An antibody Fv against a bacterial GIY-YIG domain

A tryptophan in a loop just beyond a helix is the landmark of this site on a bacterial GIY-YIG domain-containing protein. The helix itself offers a tyrosine, several arginines and other polar side chains.

Target: MAAWVYIVANRKFGAIYVGSTSNLVRRVWQHKNEFVPSFTQEHHCHLLVHFEEHQDIYRAMQRERNVKHWIRDWKDALIEKDNPEWDDLYHLITR

Starting Fv: VH: EVQLEQSGAELMKPGASVKISCKATGYSLTEHAMEWIKQRPGHSLEWIGEIDPKQRLTYYNEKVKGKVTFTADASSNTAYMQLSSLTSEDSAVYYCARRDDVLPYWGQGTTLTVSS VL: DIELTQSPATLSVTPGDSVSLSCRASQSALFALHWYQQKSHESPRLLIKYASQRESGIPSRFSGSGSGTDFTLSINSVETEDFGVYFCQQTQDLPPTFGGGTKLDIK

In silico complex, binder last:
Amino acid sequence: MAAWVYIVANRKFGAIYVGSTSNLVRRVWQHKNEFVPSFTQEHHCHLLVHFEEHQDIYRAMQRERNVKHWIRDWKDALIEKDNPEWDDLYHLITR
Amino acid sequence: EVQLEQSGAELMKPGASVKISCKATGYSLTEHAMEWIKQRPGHSLEWIGEIDPKQRLTYYNEKVKGKVTFTADASSNTAYMQLSSLTSEDSAVYYCARRDDVLPYWGQGTTLTVSS
Amino acid sequence: DIELTQSPATLSVTPGDSVSLSCRASQSALFALHWYQQKSHESPRLLIKYASQRESGIPSRFSGSGSGTDFTLSINSVETEDFGVYFCQQTQDLPPTFGGGTKLDIK
Repeated sequence: MAAWVYIVANRKFGAIYVGSTSNLVRRVWQHKNEFVPSFTQEHHCHLLVHFEEHQDIYRAMQRERNVKHWIRDWKDALIEKDNPEWDDLYHLITR
Repeated sequence: EVQLEQSGAELMKPGASVKISCKATGYSLTEHAMEWIKQRPGHSLEWIGEIDPKQRLTYYNEKVKGKVTFTADASSNTAYMQLSSLTSEDSAVYYCARRDDVLPYWGQGTTLTVSS
Repeated sequence: DIELTQSPATLSVTPGDSVSLSCRASQSALFALHWYQQKSHESPRLLIKYASQRESGIPSRFSGSGSGTDFTLSINSVETEDFGVYFCQQTQDLPPTFGGGTKLDIK
């Protein structure tokens, strides 16, 4: 069953949060409505700025742990590889 | 204080099955994944797999698929690894380890000897 | 699988010496490379996570460096308690794998 690693942000170059989920659309919707407590709610991280699919939730969680330990420049580069302006990508996953 | 206490050494005959226990104290087993690691003399450490009681998921190294089964019992706070159809290649020390980001907490190891 | 090659296989030193242990990956592990120490008849002990992050309680004489395919564990002024085997582990790709170890012996 597919799973995802994603990054949400409050603005370009702003606060970011790295997460993983088995249901990307629902999880991002929860962030946008601030039903996910802690850091993202406090910083209003509503923009889906990066997502990537993985074969299963185990691989996604391993990737998430690894990315969380990256220096910020690497996280920014991951976002900017395919999304240089940090546009909200939510419209791509709700099509 | 987090501690993982494994069951004692086992001497087994080929073809048998064995179940190794790993009792957690200082935290709830359901809050962290548990990995199992094999160490044979003269060989590298080998990742066997992981049980994640929170996600209710198990993952096995492809090399041990069909030989190993992980279970966990929340009421006794104990994880288990069962090895079946034992051969001399299964003689090793087996560790349980709690996975946070990596493996900061390890059990003391359980020595399994399979001999005819 | 990502194969990890540790060198040297054995390193003989006198307490007080400074040493470097090498771990090379067959393909990039980025920063997902970790170091463990195993003393005789003991379980492994986590020293360094994510190439360079010292685990809580680990003496400052231990440090890690590197990224991608080349990683180093450094021990500044080896103490008698440091003798044992050192393993690297990668968690970049499935399955997680370990190196063959470097034995740190007294000269």

All structures and changes in binding here come from computation, not experiment. Numbering is sequential along each chain; binder residues are marked VH or VL, and unmarked residues are the target's. Each mutant is made from, and compared with, the best design so far, the incumbent.

1. VL p.Ala32Gly is predicted to destabilize the complex greatly. The CDR-L1 alanine only grazes Asn66, yet with glycine no reliable pose emerges. So faint a contact hardly explains the loss; added loop flexibility may contribute.

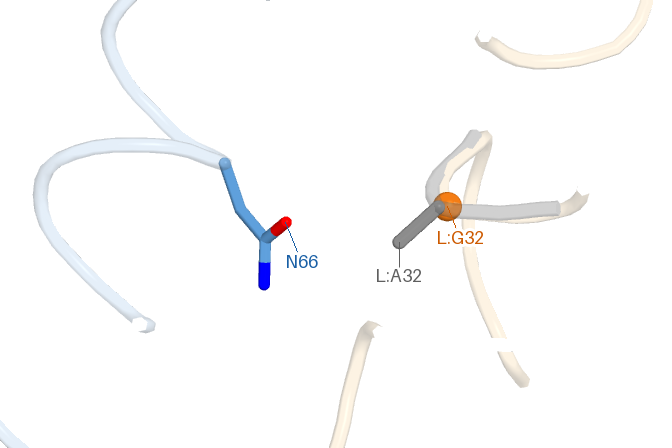
VL p.Ala32Gly beside Asn66, with the old side chain gray, the new orange and target residues blue. The close-ups each come from a single predicted structure, whose polar contacts are dashed; a bond that most other predictions lack is treated as absent in the text.

2. VL p.Ala32Asp is predicted to stabilize the complex. Aspartate rests against Asn66 and hydrogen-bonds to it and to Trp70, whose amide and indole NH groups plausibly suit a carboxylate acceptor. VL Phe31 gains contact with Trp70, while VL Leu30 leaves Trp74. This mutant becomes the incumbent.

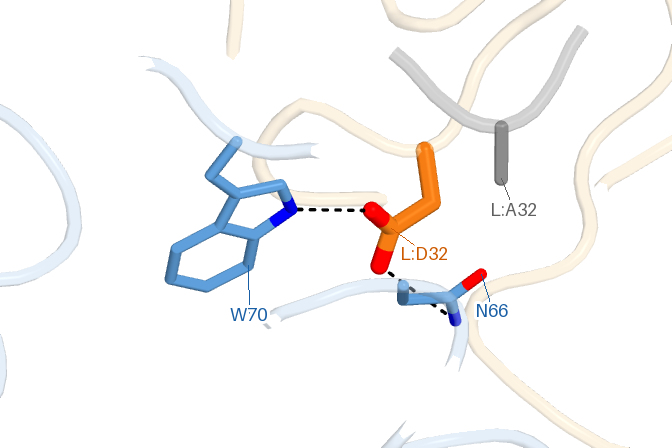
VL p.Ala32Asp with Asn66 and Trp70.

3. With VH p.Asp100Gln, predicted stability is essentially unchanged. Either side chain at this CDR-H3 position merely brushes Arg65, so the charge seems to matter little. A backbone hydrogen bond from VL Thr91 to Gln62 also lapses. The incumbent stays.

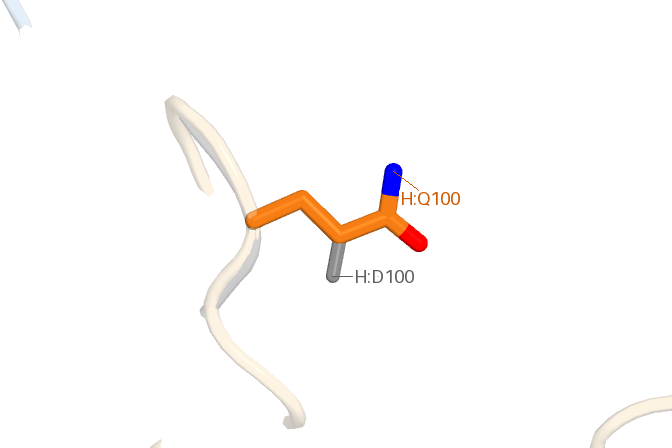
VH p.Asp100Gln, with no target residue near enough to draw.

4. Together, VH p.Gln55Arg, VL p.Asp32Gly and VL p.Tyr50Pro are predicted to destabilize the complex. The Fv docks differently. VH Arg55 gives up Met61 and lies near the like-charged Lys75. VL Gly32 loses the bonds to Asn66 and Trp70, and VL Pro50 meets Trp74 in place of Asn66 and His69. Any of these could contribute.

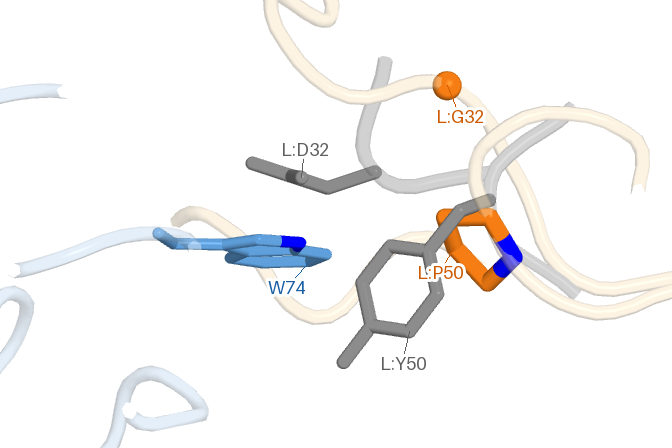
VL p.Tyr50Pro and VL p.Asp32Gly with Trp74, the old binder superposed on the new pose.

5. A large destabilization is predicted for VL p.Asp32Asn. No dependable pose remains, although asparagine nearly matches aspartate in shape. The swap removes the charge and turns an accepting oxygen into a donating NH2, which suggests that Asn66 and Trp70 favor the carboxylate itself.

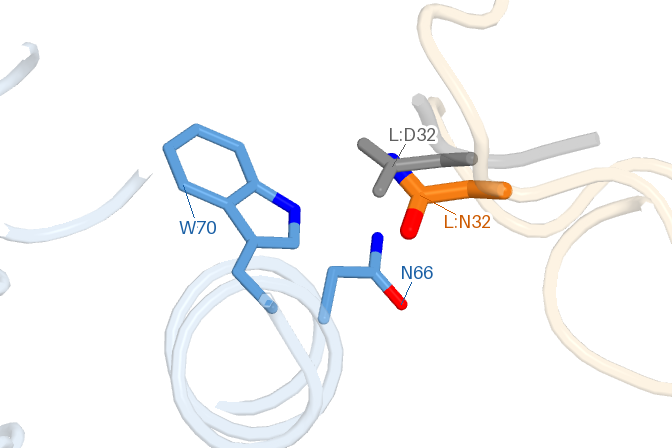
VL p.Asp32Asn with Asn66 and Trp70.

6. VL p.Thr91Tyr is predicted to destabilize the complex severely. The CDR-L3 threonine makes backbone hydrogen bonds with Gln62 and Asn66, and also bonds to Asn66 through its side chain. Tyrosine yields no trustworthy pose, probably because its ring cannot fit so close to the helix.

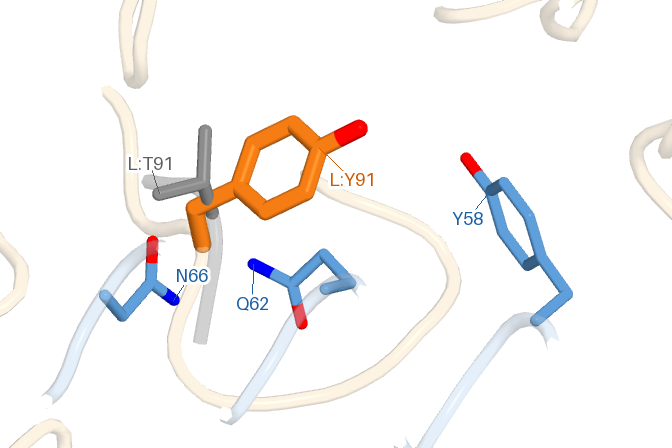
VL p.Thr91Tyr with Tyr58, Gln62 and Asn66.

7. VL p.Tyr50Lys leaves predicted stability about level. Like the CDR-L2 tyrosine, lysine hydrogen-bonds to Asn66 and lies against it and His69; it also reaches Trp70. A long side chain with a donor tip apparently suffices. Other contacts shift, including a new salt bridge from VL Asp93 to Arg59, without net benefit. Tyrosine is kept.

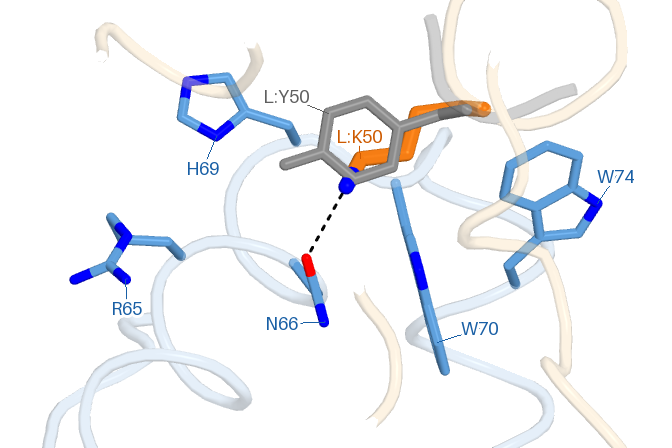
VL p.Tyr50Lys with Arg65, Asn66, His69, Trp70 and Trp74.

8. VL p.Thr91Ser is predicted to be neutral. Serine preserves the hydrogen bonds to Gln62 and Asn66, so threonine's methyl group looks dispensable. Set beside the tyrosine mutant, this points to a need for a small residue, probably with a hydroxyl. Threonine remains.

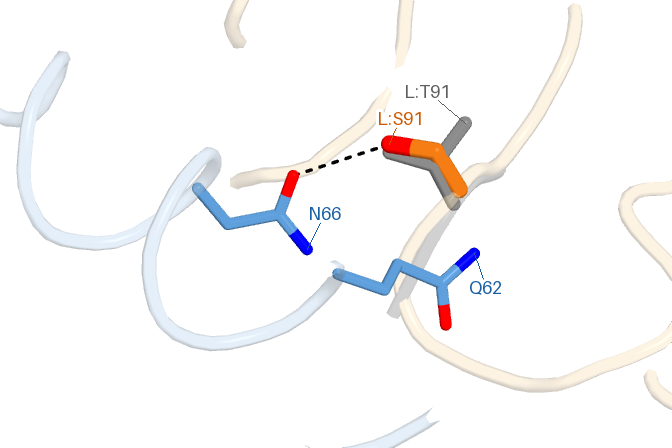
VL p.Thr91Ser with Gln62 and Asn66.

9. VL p.Leu30Gln is predicted to stabilize the complex. Glutamine retains leucine's contact with Trp70 and adds a hydrogen bond to Arg63. The likely advantage is that its methylenes can lie against the ring while its amide serves the polar neighbor. This is the new incumbent.

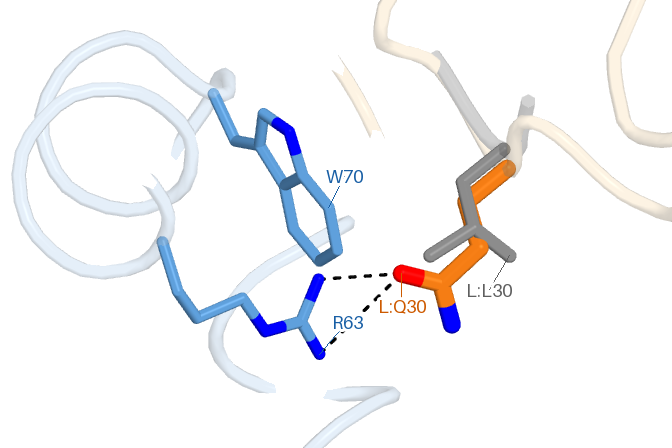
VL p.Leu30Gln with Arg63 and Trp70.

10. The combination of VH p.Tyr59Trp, VH p.Arg99Lys and VL p.Leu94Trp is predicted to destabilize the complex markedly. Both tryptophans keep contact with Tyr58; VH Trp59 adds Ile57, while VL Trp94 holds Arg59 but loses Gln62. VH Lys99 bonds to Gln62 and, like arginine, sits against the positive Arg65. VH Gln55 leaves Met61, and VL Thr91 loses its backbone bond to Gln62. Crowding around Tyr58 is possible, but no single swap can be blamed.

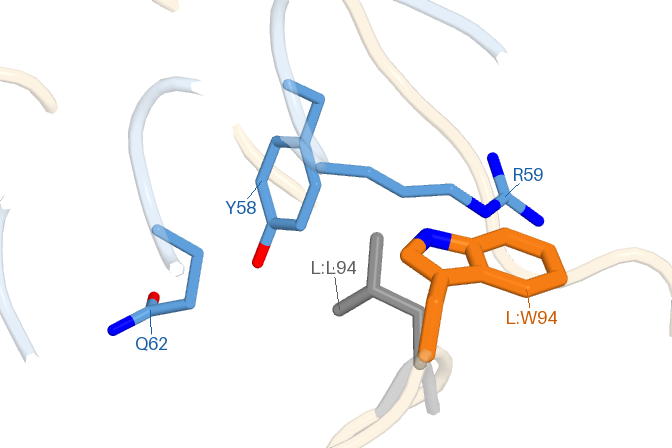
VL p.Leu94Trp with Tyr58, Arg59 and Gln62.

11. Jointly, VL p.Phe31His, VL p.Ser52Ile and VL p.Pro96Leu are predicted to stabilize the complex. VL His31 keeps phenylalanine's contacts with Trp70 and Trp74, VL Ile52 settles against Trp74, which serine scarcely reached, and VL Leu96, like proline, only skims Gln62. VH Glu50 trades Tyr58 for a salt bridge with Arg65, and VH Leu57 meets Tyr58 and Met61. Better nonpolar cover and charge pairing may both help, though the credit cannot be divided. All three swaps pass into the new incumbent.

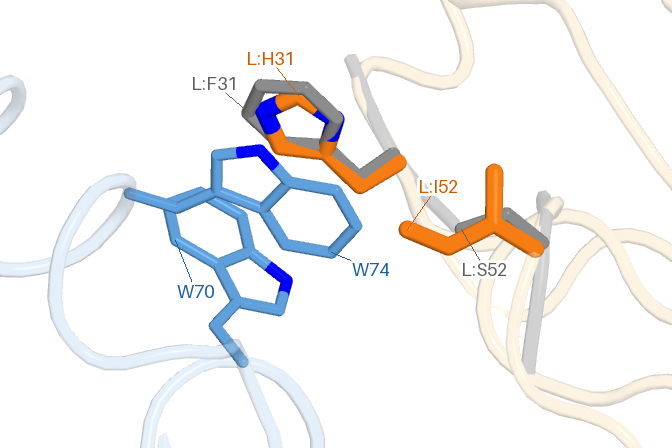
VL p.Phe31His and VL p.Ser52Ile with Trp70 and Trp74.

12. VH p.Gln55His, VH p.Asp101Glu and VL p.Gln92Glu together make no appreciable difference to predicted stability. VH His55 sits more firmly on Met61, VH Glu101 keeps the contact with His69, and VL Glu92 stays as marginal to Arg63 and Asn66 as glutamine. The added negative charge finds no salt bridge, and the swaps are dropped.

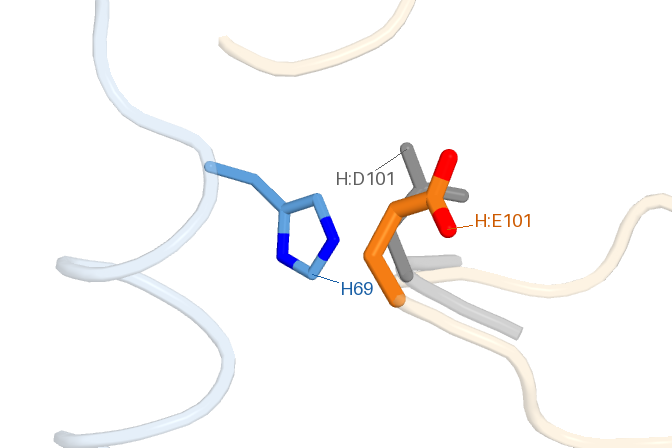
VH p.Asp101Glu with His69.

13. The reversion VL p.Asp32Ala is predicted to destabilize the complex sharply. Alanine forfeits the hydrogen bonds to Asn66 and Trp70. VL Gln30 also slips off Trp70, and VL Leu94 loses a backbone bond to Arg59, suggesting that the aspartate positions more of the interface than it touches.

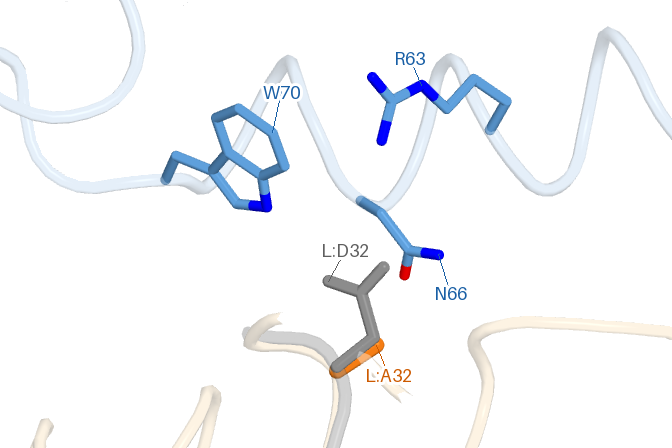
VL p.Asp32Ala with Arg63, Asn66 and Trp70.

14. Alone, VH p.Asp101Glu is predicted to have little effect. Both acids lean on His69, which seems indifferent to an extra methylene. Aspartate is retained.

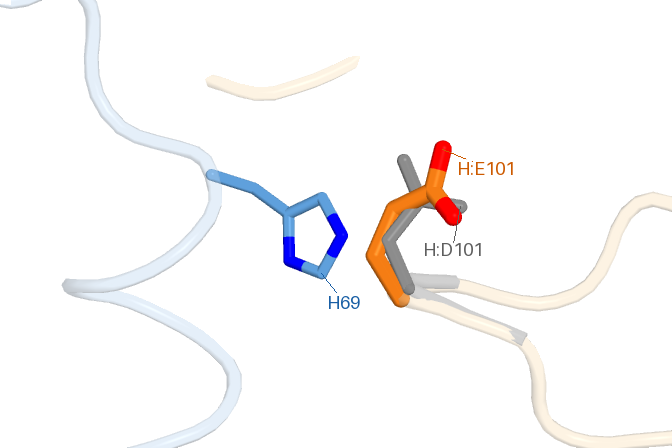
VH p.Asp101Glu with His69.

15. Predicted stability holds steady with VH p.Glu50Met, VH p.Arg99Gly and VL p.Tyr50Lys. VH Met50 loses the salt bridge to Arg65, while VH Gly99 removes both a bond to Gln62 and a positive charge beside Arg65. Lost attraction and relieved repulsion may cancel. VL Lys50 still bonds to Asn66 and contacts His69 and Trp70, now adding Trp74. The incumbent stands.

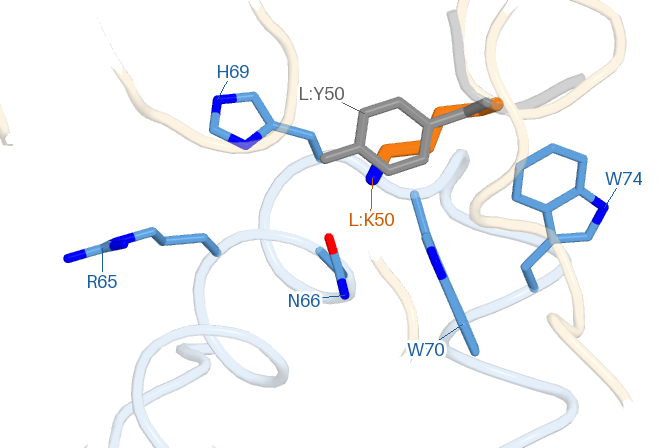
VL p.Tyr50Lys with Arg65, Asn66, His69, Trp70 and Trp74.

16. VH p.Leu57Ile, VH p.Arg99Gln and VL p.Asp93Thr are collectively predicted to be neutral. VH Ile57 covers Tyr58 and Met61 as leucine does. VH Gln99 touches Arg65 without repulsion but drops the bond to Gln62. VL Thr93 gives up the salt bridge to Arg59, and VL Tyr50 loses its bond to Asn66. Gains and losses may again offset each other, and none of the swaps is kept.

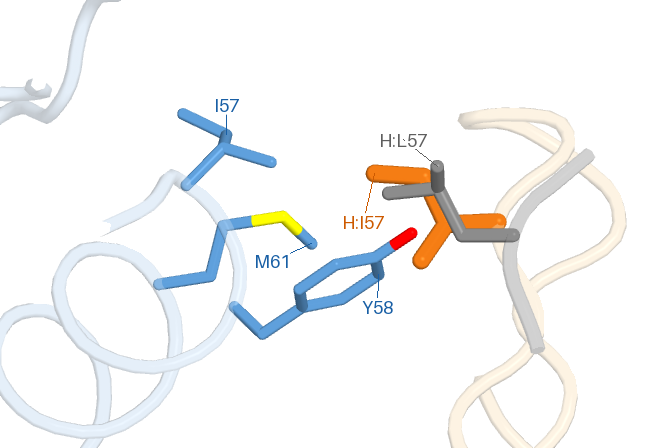
VH p.Leu57Ile with Ile57, Tyr58 and Met61.

The best design is mutant 11, carrying VL p.Leu30Gln, p.Phe31His, p.Ala32Asp, p.Ser52Ile and p.Pro96Leu. Its interface is modelled with confidence, and its complex is predicted to be far more stable than the starting one.

Final Fv: VH: EVQLEQSGAELMKPGASVKISCKATGYSLTEHAMEWIKQRPGHSLEWIGEIDPKQRLTYYNEKVKGKVTFTADASSNTAYMQLSSLTSEDSAVYYCARRDDVLPYWGQGTTLTVSS VL: DIELTQSPATLSVTPGDSVSLSCRASQSAQHDLHWYQQKSHESPRLLIKYAIQRESGIPSRFSGSGSGTDFTLSINSVETEDFGVYFCQQTQDLPLTFGGGTKLDIK

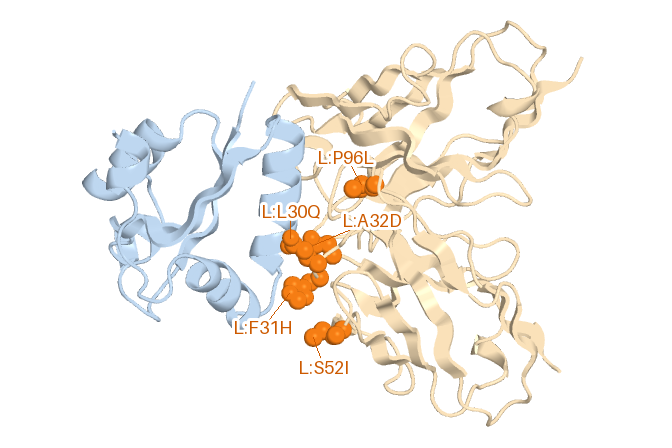
The final complex, target pale blue and binder pale orange, with side chains that differ from the start as orange spheres.

Above all, the predictions favor aspartate at VL 32, facing Asn66 and Trp70. Around it they favor glutamine at VL 30, spanning Arg63 and Trp70; threonine or serine at VL 91, against Gln62 and Asn66; and tyrosine or lysine at VL 50, along Asn66 and His69. On evidence from combined swaps only, Trp74 is well served by histidine at VL 31 and isoleucine at VL 52, and Tyr58 and Met61 by leucine or isoleucine at VH 57. The charged contacts with Arg59 and Arg65 appear negotiable.

The predictions argue against glycine, alanine or asparagine at VL 32, a bulky ring at VL 91 and, less certainly, paired tryptophans at VH 59 and VL 94 around Tyr58.